# Fitting a minibinder to the sheet edge and flanking helix of TusC

The edge of a β-sheet poses a mixed chemical problem: its backbone needs precisely aligned hydrogen-bond partners, while the side chains around it need complementary shape and charge. In the sulfurtransferase complex subunit TusC from Oceanospirillales, such an edge lies beside a helix bearing both nonpolar and acidic residues.

Target sequence: MMSEQRILIIVRHPPIGSSWVREALEAALVGAALGQSISLLFMGEGVLALLPDQQTGPLGQKGTGAMIDVLPLYDIEQIHVDQESLERLGLRQEQLNCETRLASPVNLITQHDLVLNF

Starting minibinder, 68 residues: SNPLIVTVDGDYLKLEQDGKTKIVKLSESSIKVPDKIKKYVDIEKVPPEGKSSEPYVKYILINFIRNN

In silico complex, binder last:
Amino acid sequence: MMSEQRILIIVRHPPIGSSWVREALEAALVGAALGQSISLLFMGEGVLALLPDQQTGPLGQKGTGAMIDVLPLYDIEQIHVDQESLERLGLRQEQLNCETRLASPVNLITQHDLVLNF
Amino acid sequence: SNPLIVTVDGDYLKLEQDGKTKIVKLSESSIKVPDKIKKYVDIEKVPPEGKSSEPYVKYILINFIRNN
């Protein structure tokens, strides 16, 4: 029996141009499959991963939206977004394509045992 | 206790805890992917040849869970 650890996955890079978001989400799914408490924090340009997938077309990063959609099936429901990052990008929480909670990175980090910062 | 913070930076991982920092270069690491986690990773893309931190991060995650 594994003890339950509180694990925070931070997503800081945009969903287009790299595999950072996919790698972060895969790490989250692995932790959840192993029975751990997984929280996500999207900050910086990582918040763009939570926008509707209208602008990615056939050449964009396919699959990250689908991965976000399956998170509740793995009991990953603590999806946080950094308010300062949204403001800097001129975005509102209502524009995001999933239910999120506003959070401060510093406060959230101190509430976890392991932080994977992508 | 303070969290272990792992930051992914290209070919490097930065590990921070309790004010201490360790930097691991993935191309020179001897980390092996344990058999029981292979179903969660794409084994053909494991560094050093893949140039991706993904398998090492998953390995650190698994080992952290097992040791705590």

In the starting model, the binder's first strand paired with target residues D113, V115 and N117, and its second helix lay against the target helix running through E23, A27 and L34. All structures and binding effects described here were computed, and confirming them would take experiments. A script chose the swaps, each in the binder, and every variant was built from and compared with the best design so far, called the current lead.

## The helix face and adjoining strand

The K22Q+V57A+R66K variant looked like a better binder than the starting design in the prediction. Binder positions 22 and 66 had no steady target contact before or after. The smaller A57 kept its contact with target F118 but left L116, while binder K58 gained a salt bridge to target E23, and binder E54 was no longer close to the like charges of target E23 and E26. A shorter side chain may have let the helix settle more favorably, although no swap was tested alone. All three were carried forward in the current lead.

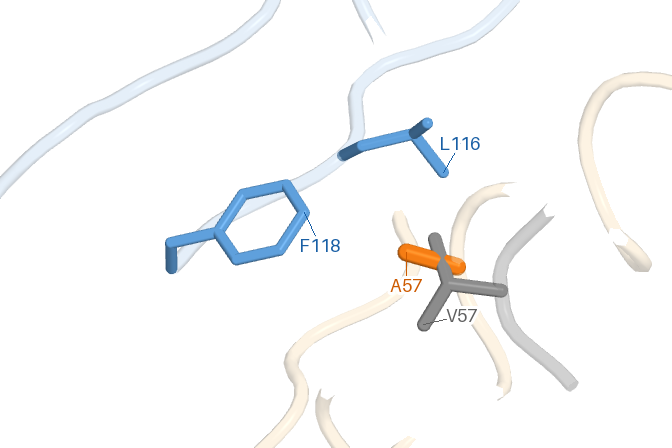
V57A beside target L116 and F118, with the old side chain in gray, the new one in orange and target residues in blue. Throughout, dashed lines are the polar contacts of just the one model drawn; the text follows the consensus of the predictions, so the two can differ.

For K36R+E54A+Y59K, the prediction was a probable loss in affinity. Binder positions 36 and 59 remained without stable contacts. A54 still touched target W20 and E23 and added F118, but the salt bridge from binder K58 to target E23 disappeared, as did the hydrogen bond from binder T7 to target N117. Added nonpolar contact apparently did not compensate.

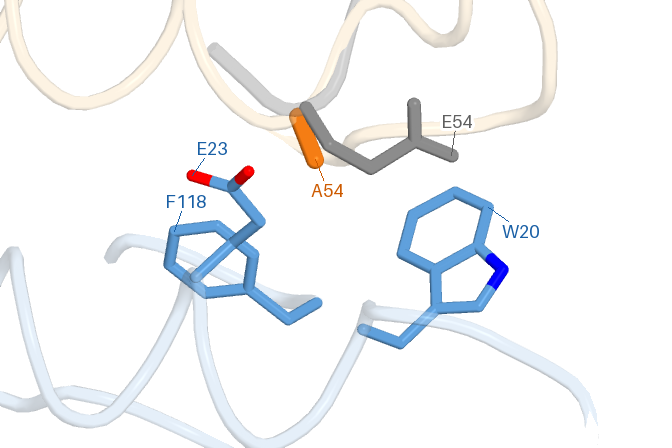
E54A with target W20, E23 and F118.

Given L4A+D9S+L61M, the variant was expected to fall short of the current lead in binding. A4 preserved the backbone pairing but lost side-chain contact with target L114, and position 9 still only grazed target W20. The flexible M61 kept the leucine's contacts and also reached target L114 and L116. Thinner packing along the strand, where binder I5 also left target I109, may have outweighed that gain.

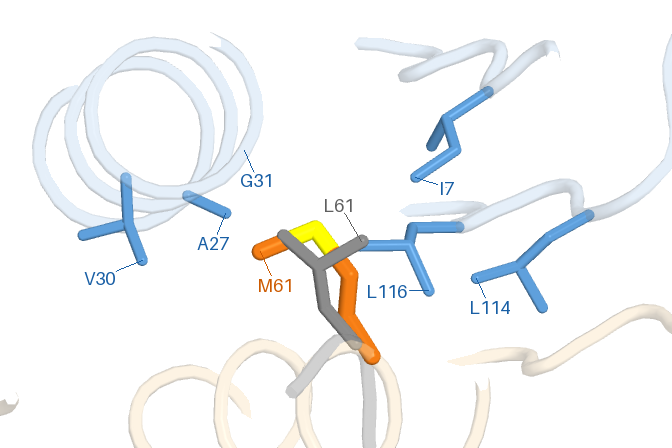
L61M among target I7, A27, V30, G31, L114 and L116.

With E54A alone, the modelled binder looked neither better nor worse than the current lead, which was retained. Alanine again touched target W20, E23 and F118, and the bond from binder T7 to target N117 was again lost, but binder K58 kept its bridge to target E23. The acid at position 54 thus seemed dispensable, and its removal alone did not explain the loss with K36R+E54A+Y59K.

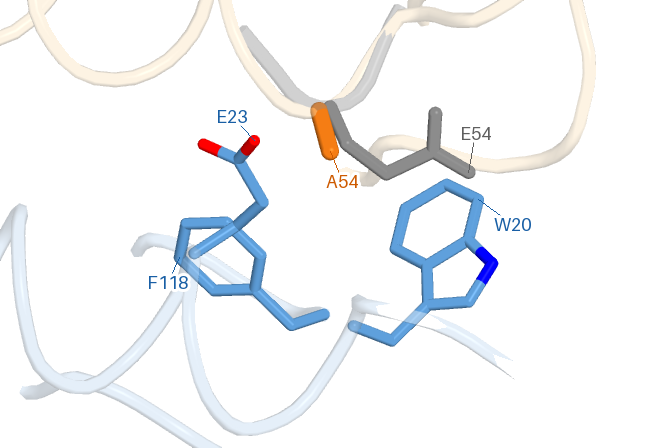
E54A beside target W20, E23 and F118.

The computed result for T7Y was a large loss in affinity. Tyrosine still lay against target N117 but lacked threonine's hydrogen bond to it. Because E54A had shed that bond without a net penalty, the cause probably went further: a small, β-branched residue may suit this strand position better than a bulky ring.

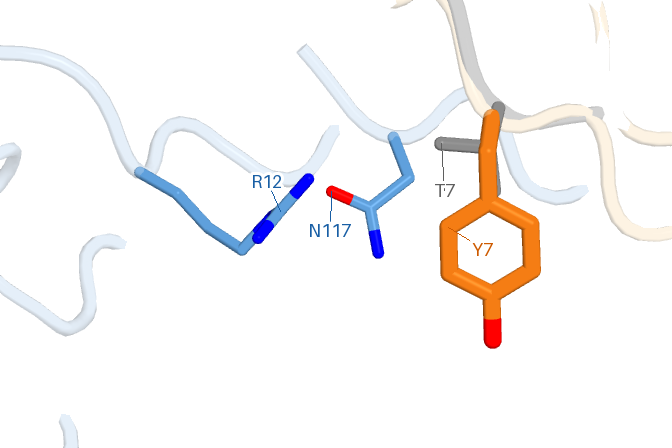
T7Y with target R12 and N117.

With E54S, the variant was expected to bind far less well than the current lead. Serine formed a hydrogen bond with target E23, involving the backbone, but gave up contact with target W20, and binder K58 lost its bridge to E23. Alanine alone had preserved both interactions, suggesting that these losses mattered more than shortening the side chain.

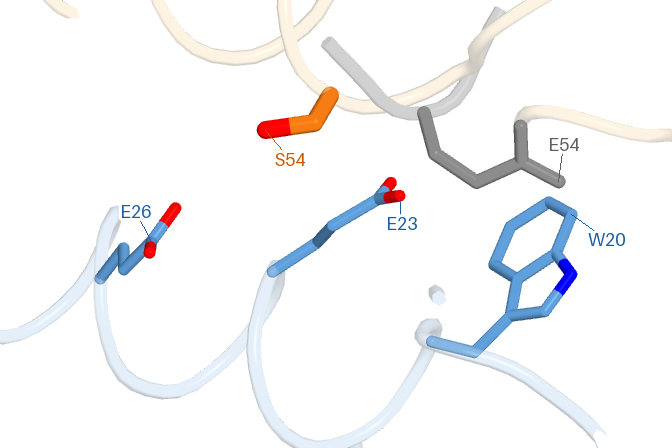
E54S near target W20, E23 and E26.

The D9Y+P55Y+I65L variant looked like a much worse binder in the prediction. Like the residues they replaced, Y9 and Y55 only brushed target W20 and E23, respectively. L65 retained target L34 and Q36 but exchanged the nonpolar I7 for Q5, and binder T7 lost its hydrogen bond. The new rings offered little packing, but these modest contact changes did not clearly account for so large a drop.

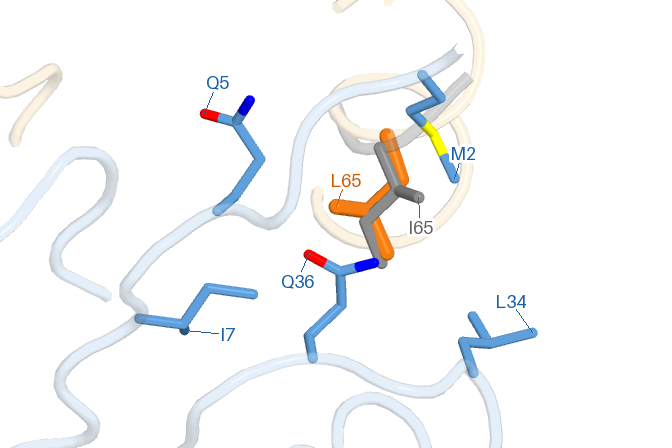
I65L among target M2, Q5, I7, L34 and Q36.

## The paired strand and the loop before it

For V6F, the prediction was a probable gain in affinity. The backbone hydrogen bonds to target V115 and N117 persisted, while the side chain shifted its contact from target L116 to L114, which binder L4 no longer touched. The larger aromatic surface plausibly covered this nonpolar part of the sheet better. V6F was carried forward into the current lead.

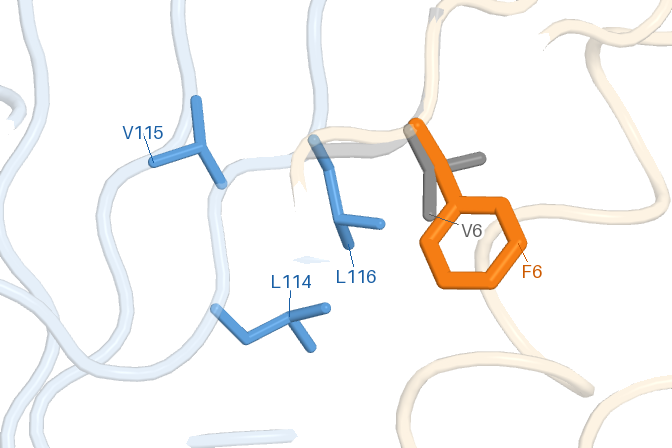
V6F beside target L114, V115 and L116.

Given P3N+F6T+P55H, binding was expected to fall far below that of the current lead. N3 hydrogen-bonded to the backbone of target I109 but lost proline's packing against I109 and V115. T6 kept the strand pairing and touched target L116 instead of L114, while H55 added a hydrogen bond to target E23. The new polar bonds seemed a poor exchange for nonpolar coverage, though the individual costs were not separated.

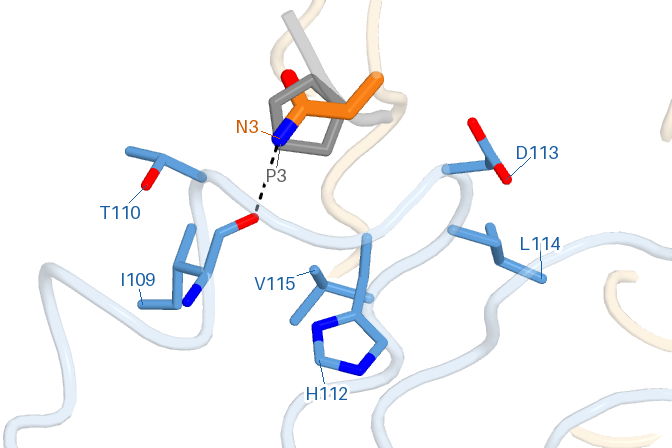
P3N with target I109, T110 and H112 through V115.

The L4F+I5M+T7Y variant was modelled as a much worse binder than the current lead. F4 kept the backbone bonds to target D113 and V115 without gaining any packing, and M5 reached target I109 as well as V115. Y7 again lacked the hydrogen bond to target N117. Since T7Y had been costly alone, it was the likeliest contributor.

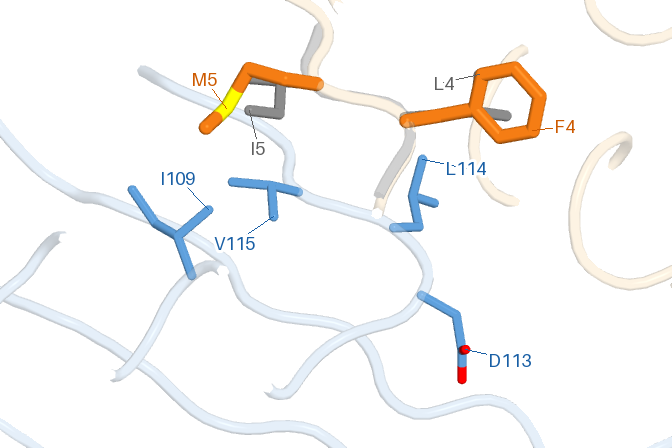
L4F and I5M beside target I109, D113, L114 and V115.

The estimate for F6V+D9E+L61I was a large loss in affinity. In the current lead, F6 touched target L114, D9 touched target W20, and L61 sat among target I7, A27, V30 and G31. The variant could not be placed reliably on the target, so its contacts were unknown. Reversing V6F and putting a β-branched residue in the helix could each have contributed.

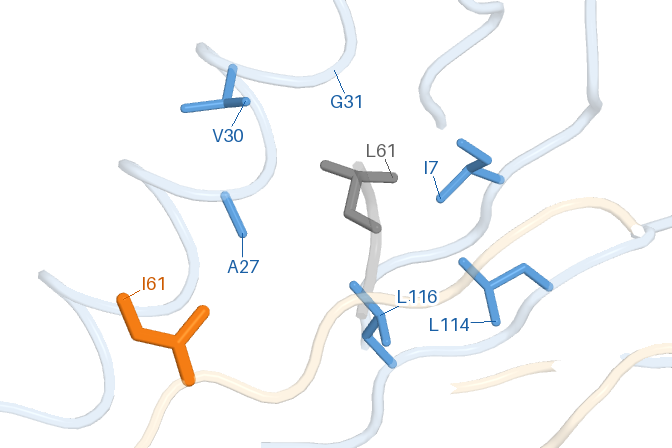
L61I, with the variant laid onto the earlier design's pose, among target I7, A27, V30, G31, L114 and L116.

## The helix ends and the sheet edge

With E54F+K58L+F64Y, the variant was expected to trail the current lead in binding by a wide margin. L58 touched target V30 but could not replace lysine's salt bridges to target E23 and E26. F54 exchanged target W20 for F118, and Y64 added a hydrogen bond to target Q5. Removing the positive charge beside an acidic patch was a plausible cost, though it was not isolated.

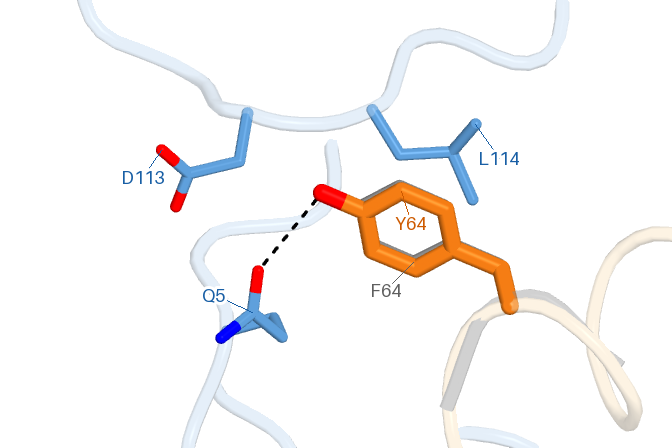
F64Y with target Q5, D113 and L114.

The P55S variant looked much weaker than the current lead in predicted binding. Serine replaced proline's packing against target E23 with a hydrogen bond, and at the far end of the helix, binder N68 lost its backbone hydrogen bond with target Q5. Proline's rigid ring may have helped set the start of the helix, a role that tyrosine and histidine could not have filled either.

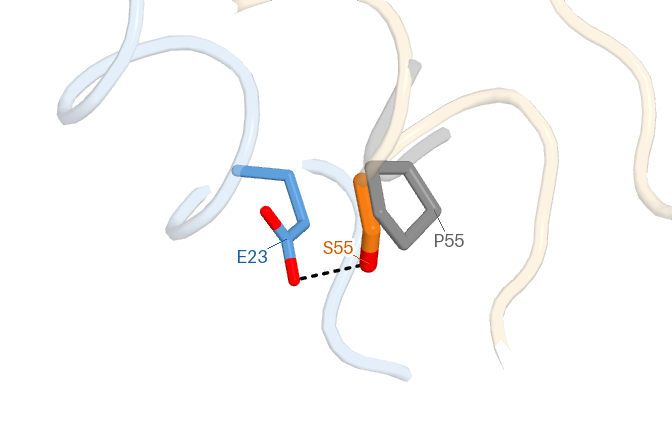
P55S beside target E23.

For V8P+E54F+L61I, the calculation pointed to a loss in affinity. Proline, which has no backbone NH to donate, lost position 8's pairing with target N117 and its contact with F118. F54 touched target W20 and F118, while I61 kept target A27 and gained L116 but left I7, V30 and G31. Binder K58 also lost its bridge to target E23, so both strand and helix appeared less well seated.

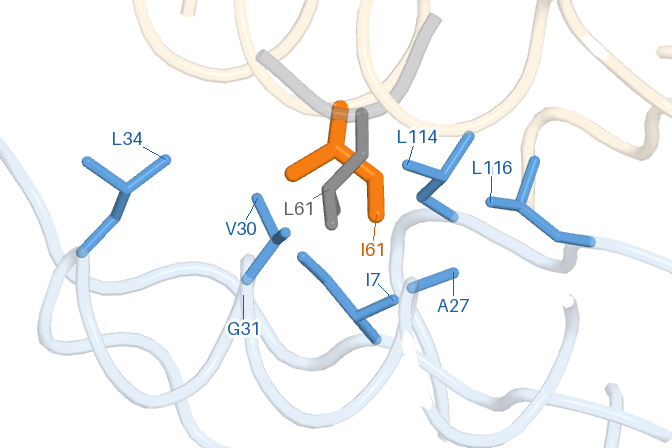
L61I among target I7, A27, V30, G31, L34, L114 and L116.

Given P3K+L4V+F6N, the variant was expected to fall far short of the current lead in binding. No dependable bound arrangement emerged, leaving no new contacts to interpret. P3 had covered target I109, D113 and V115, and F6 had covered target L114. As with P3N+F6T+P55H, polar side chains probably suited this largely nonpolar surface poorly.

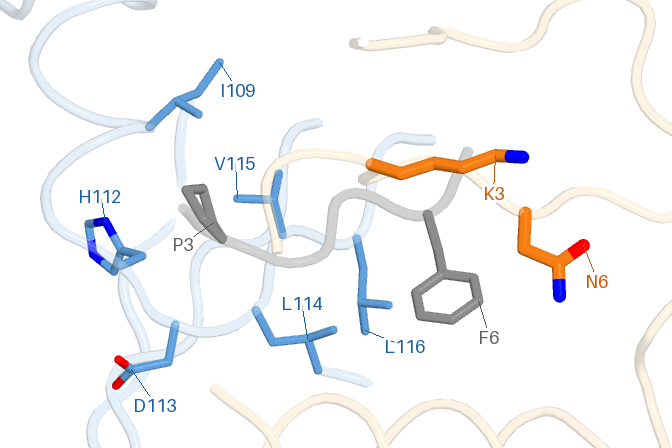
P3K and F6N, with the variant laid onto the earlier design's pose, near target I109 and H112 through L116.

The V8W+E54T+K58L variant was modelled as a worse binder than the current lead. W8 retained target N117 and F118, added packing against W20 and L116, and gained a backbone hydrogen bond with target R12. T54 hydrogen-bonded to target E26 but left W20 and E23, and L58 again forfeited the salt bridges. Any benefit from tryptophan may have been masked by the helix swaps.

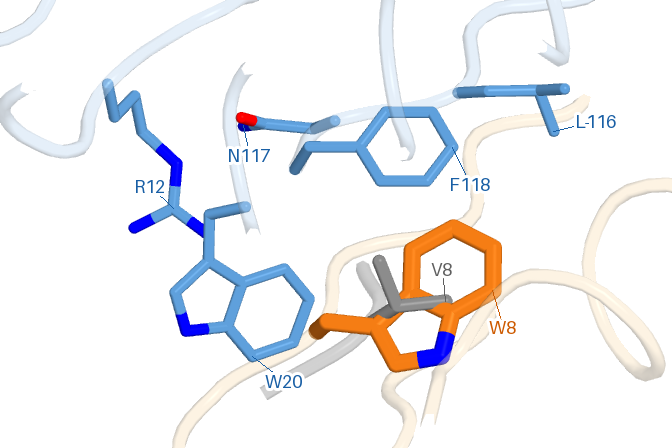
V8W with target R12, W20, L116, N117 and F118.

For F64Y alone, the prediction was a large loss in affinity. Tyrosine hydrogen-bonded to target Q5 and still touched L114 but left D113, while binder N68 lost its own hydrogen bond with Q5. The added hydroxyl may have disturbed the fit of the binder's C-terminal end. This swap could therefore also explain much of the drop with E54F+K58L+F64Y.

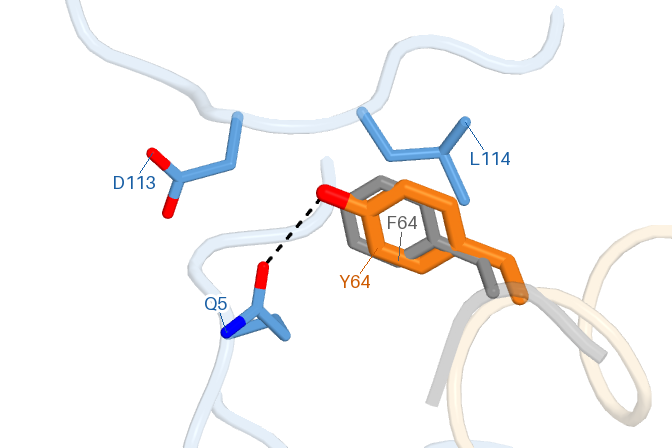
F64Y beside target Q5, D113 and L114.

With T7S, binding was expected to be far weaker than in the current lead. Serine retained a hydroxyl yet scarcely reached target N117, and neighboring binder V8 lost both its backbone pairing with N117 and its contact with target F118. Threonine's branching methyl group probably helped hold this end of the strand in position.

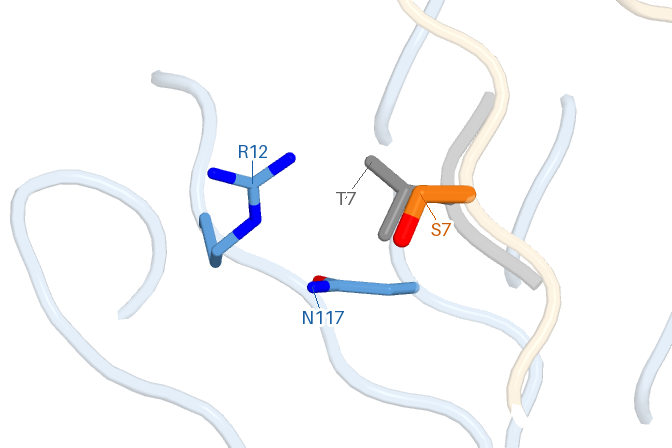
T7S with target R12 and N117.

## The interface as a whole

The best design overall carried V6F+K22Q+V57A+R66K. It was predicted to bind far better than the starting design, and its interface was modelled with confidence.

Final sequence: SNPLIFTVDGDYLKLEQDGKTQIVKLSESSIKVPDKIKKYVDIEKVPPEGKSSEPYAKYILINFIKNN

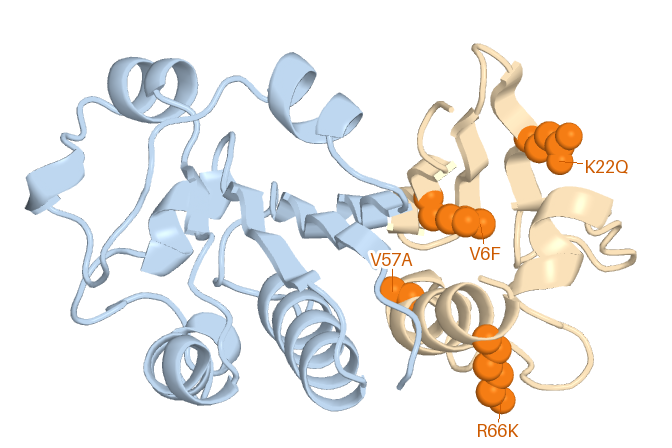
The whole final complex, with the target in pale blue, the binder in pale orange and the side chains that differ from the start as orange spheres.

Along the sheet edge, the predictions favored a binder strand whose backbone at positions 4, 6 and 8 paired with target D113, V115 and N117. Phenylalanine was preferred at position 6, against target L114, and threonine at position 7, where both a smaller and a larger replacement were costly. Evidence from combined swaps also supported keeping P3 over target I109 and V115, and avoiding polar residues at position 6 or proline at position 8.

On the binder helix, the predictions favored proline at 55 and phenylalanine at 64. Combined swaps further pointed to a small residue at 57 beside target F118, a lysine at 58 facing target E23 and E26, and a leucine at 61 in the nonpolar patch around target A27 and V30. Position 54 accepted glutamate or alanine, both of which touched target W20. The recurring change to avoid was giving up existing packing for a new hydrogen bond, as E54S, P55S and F64Y each did at a large predicted cost.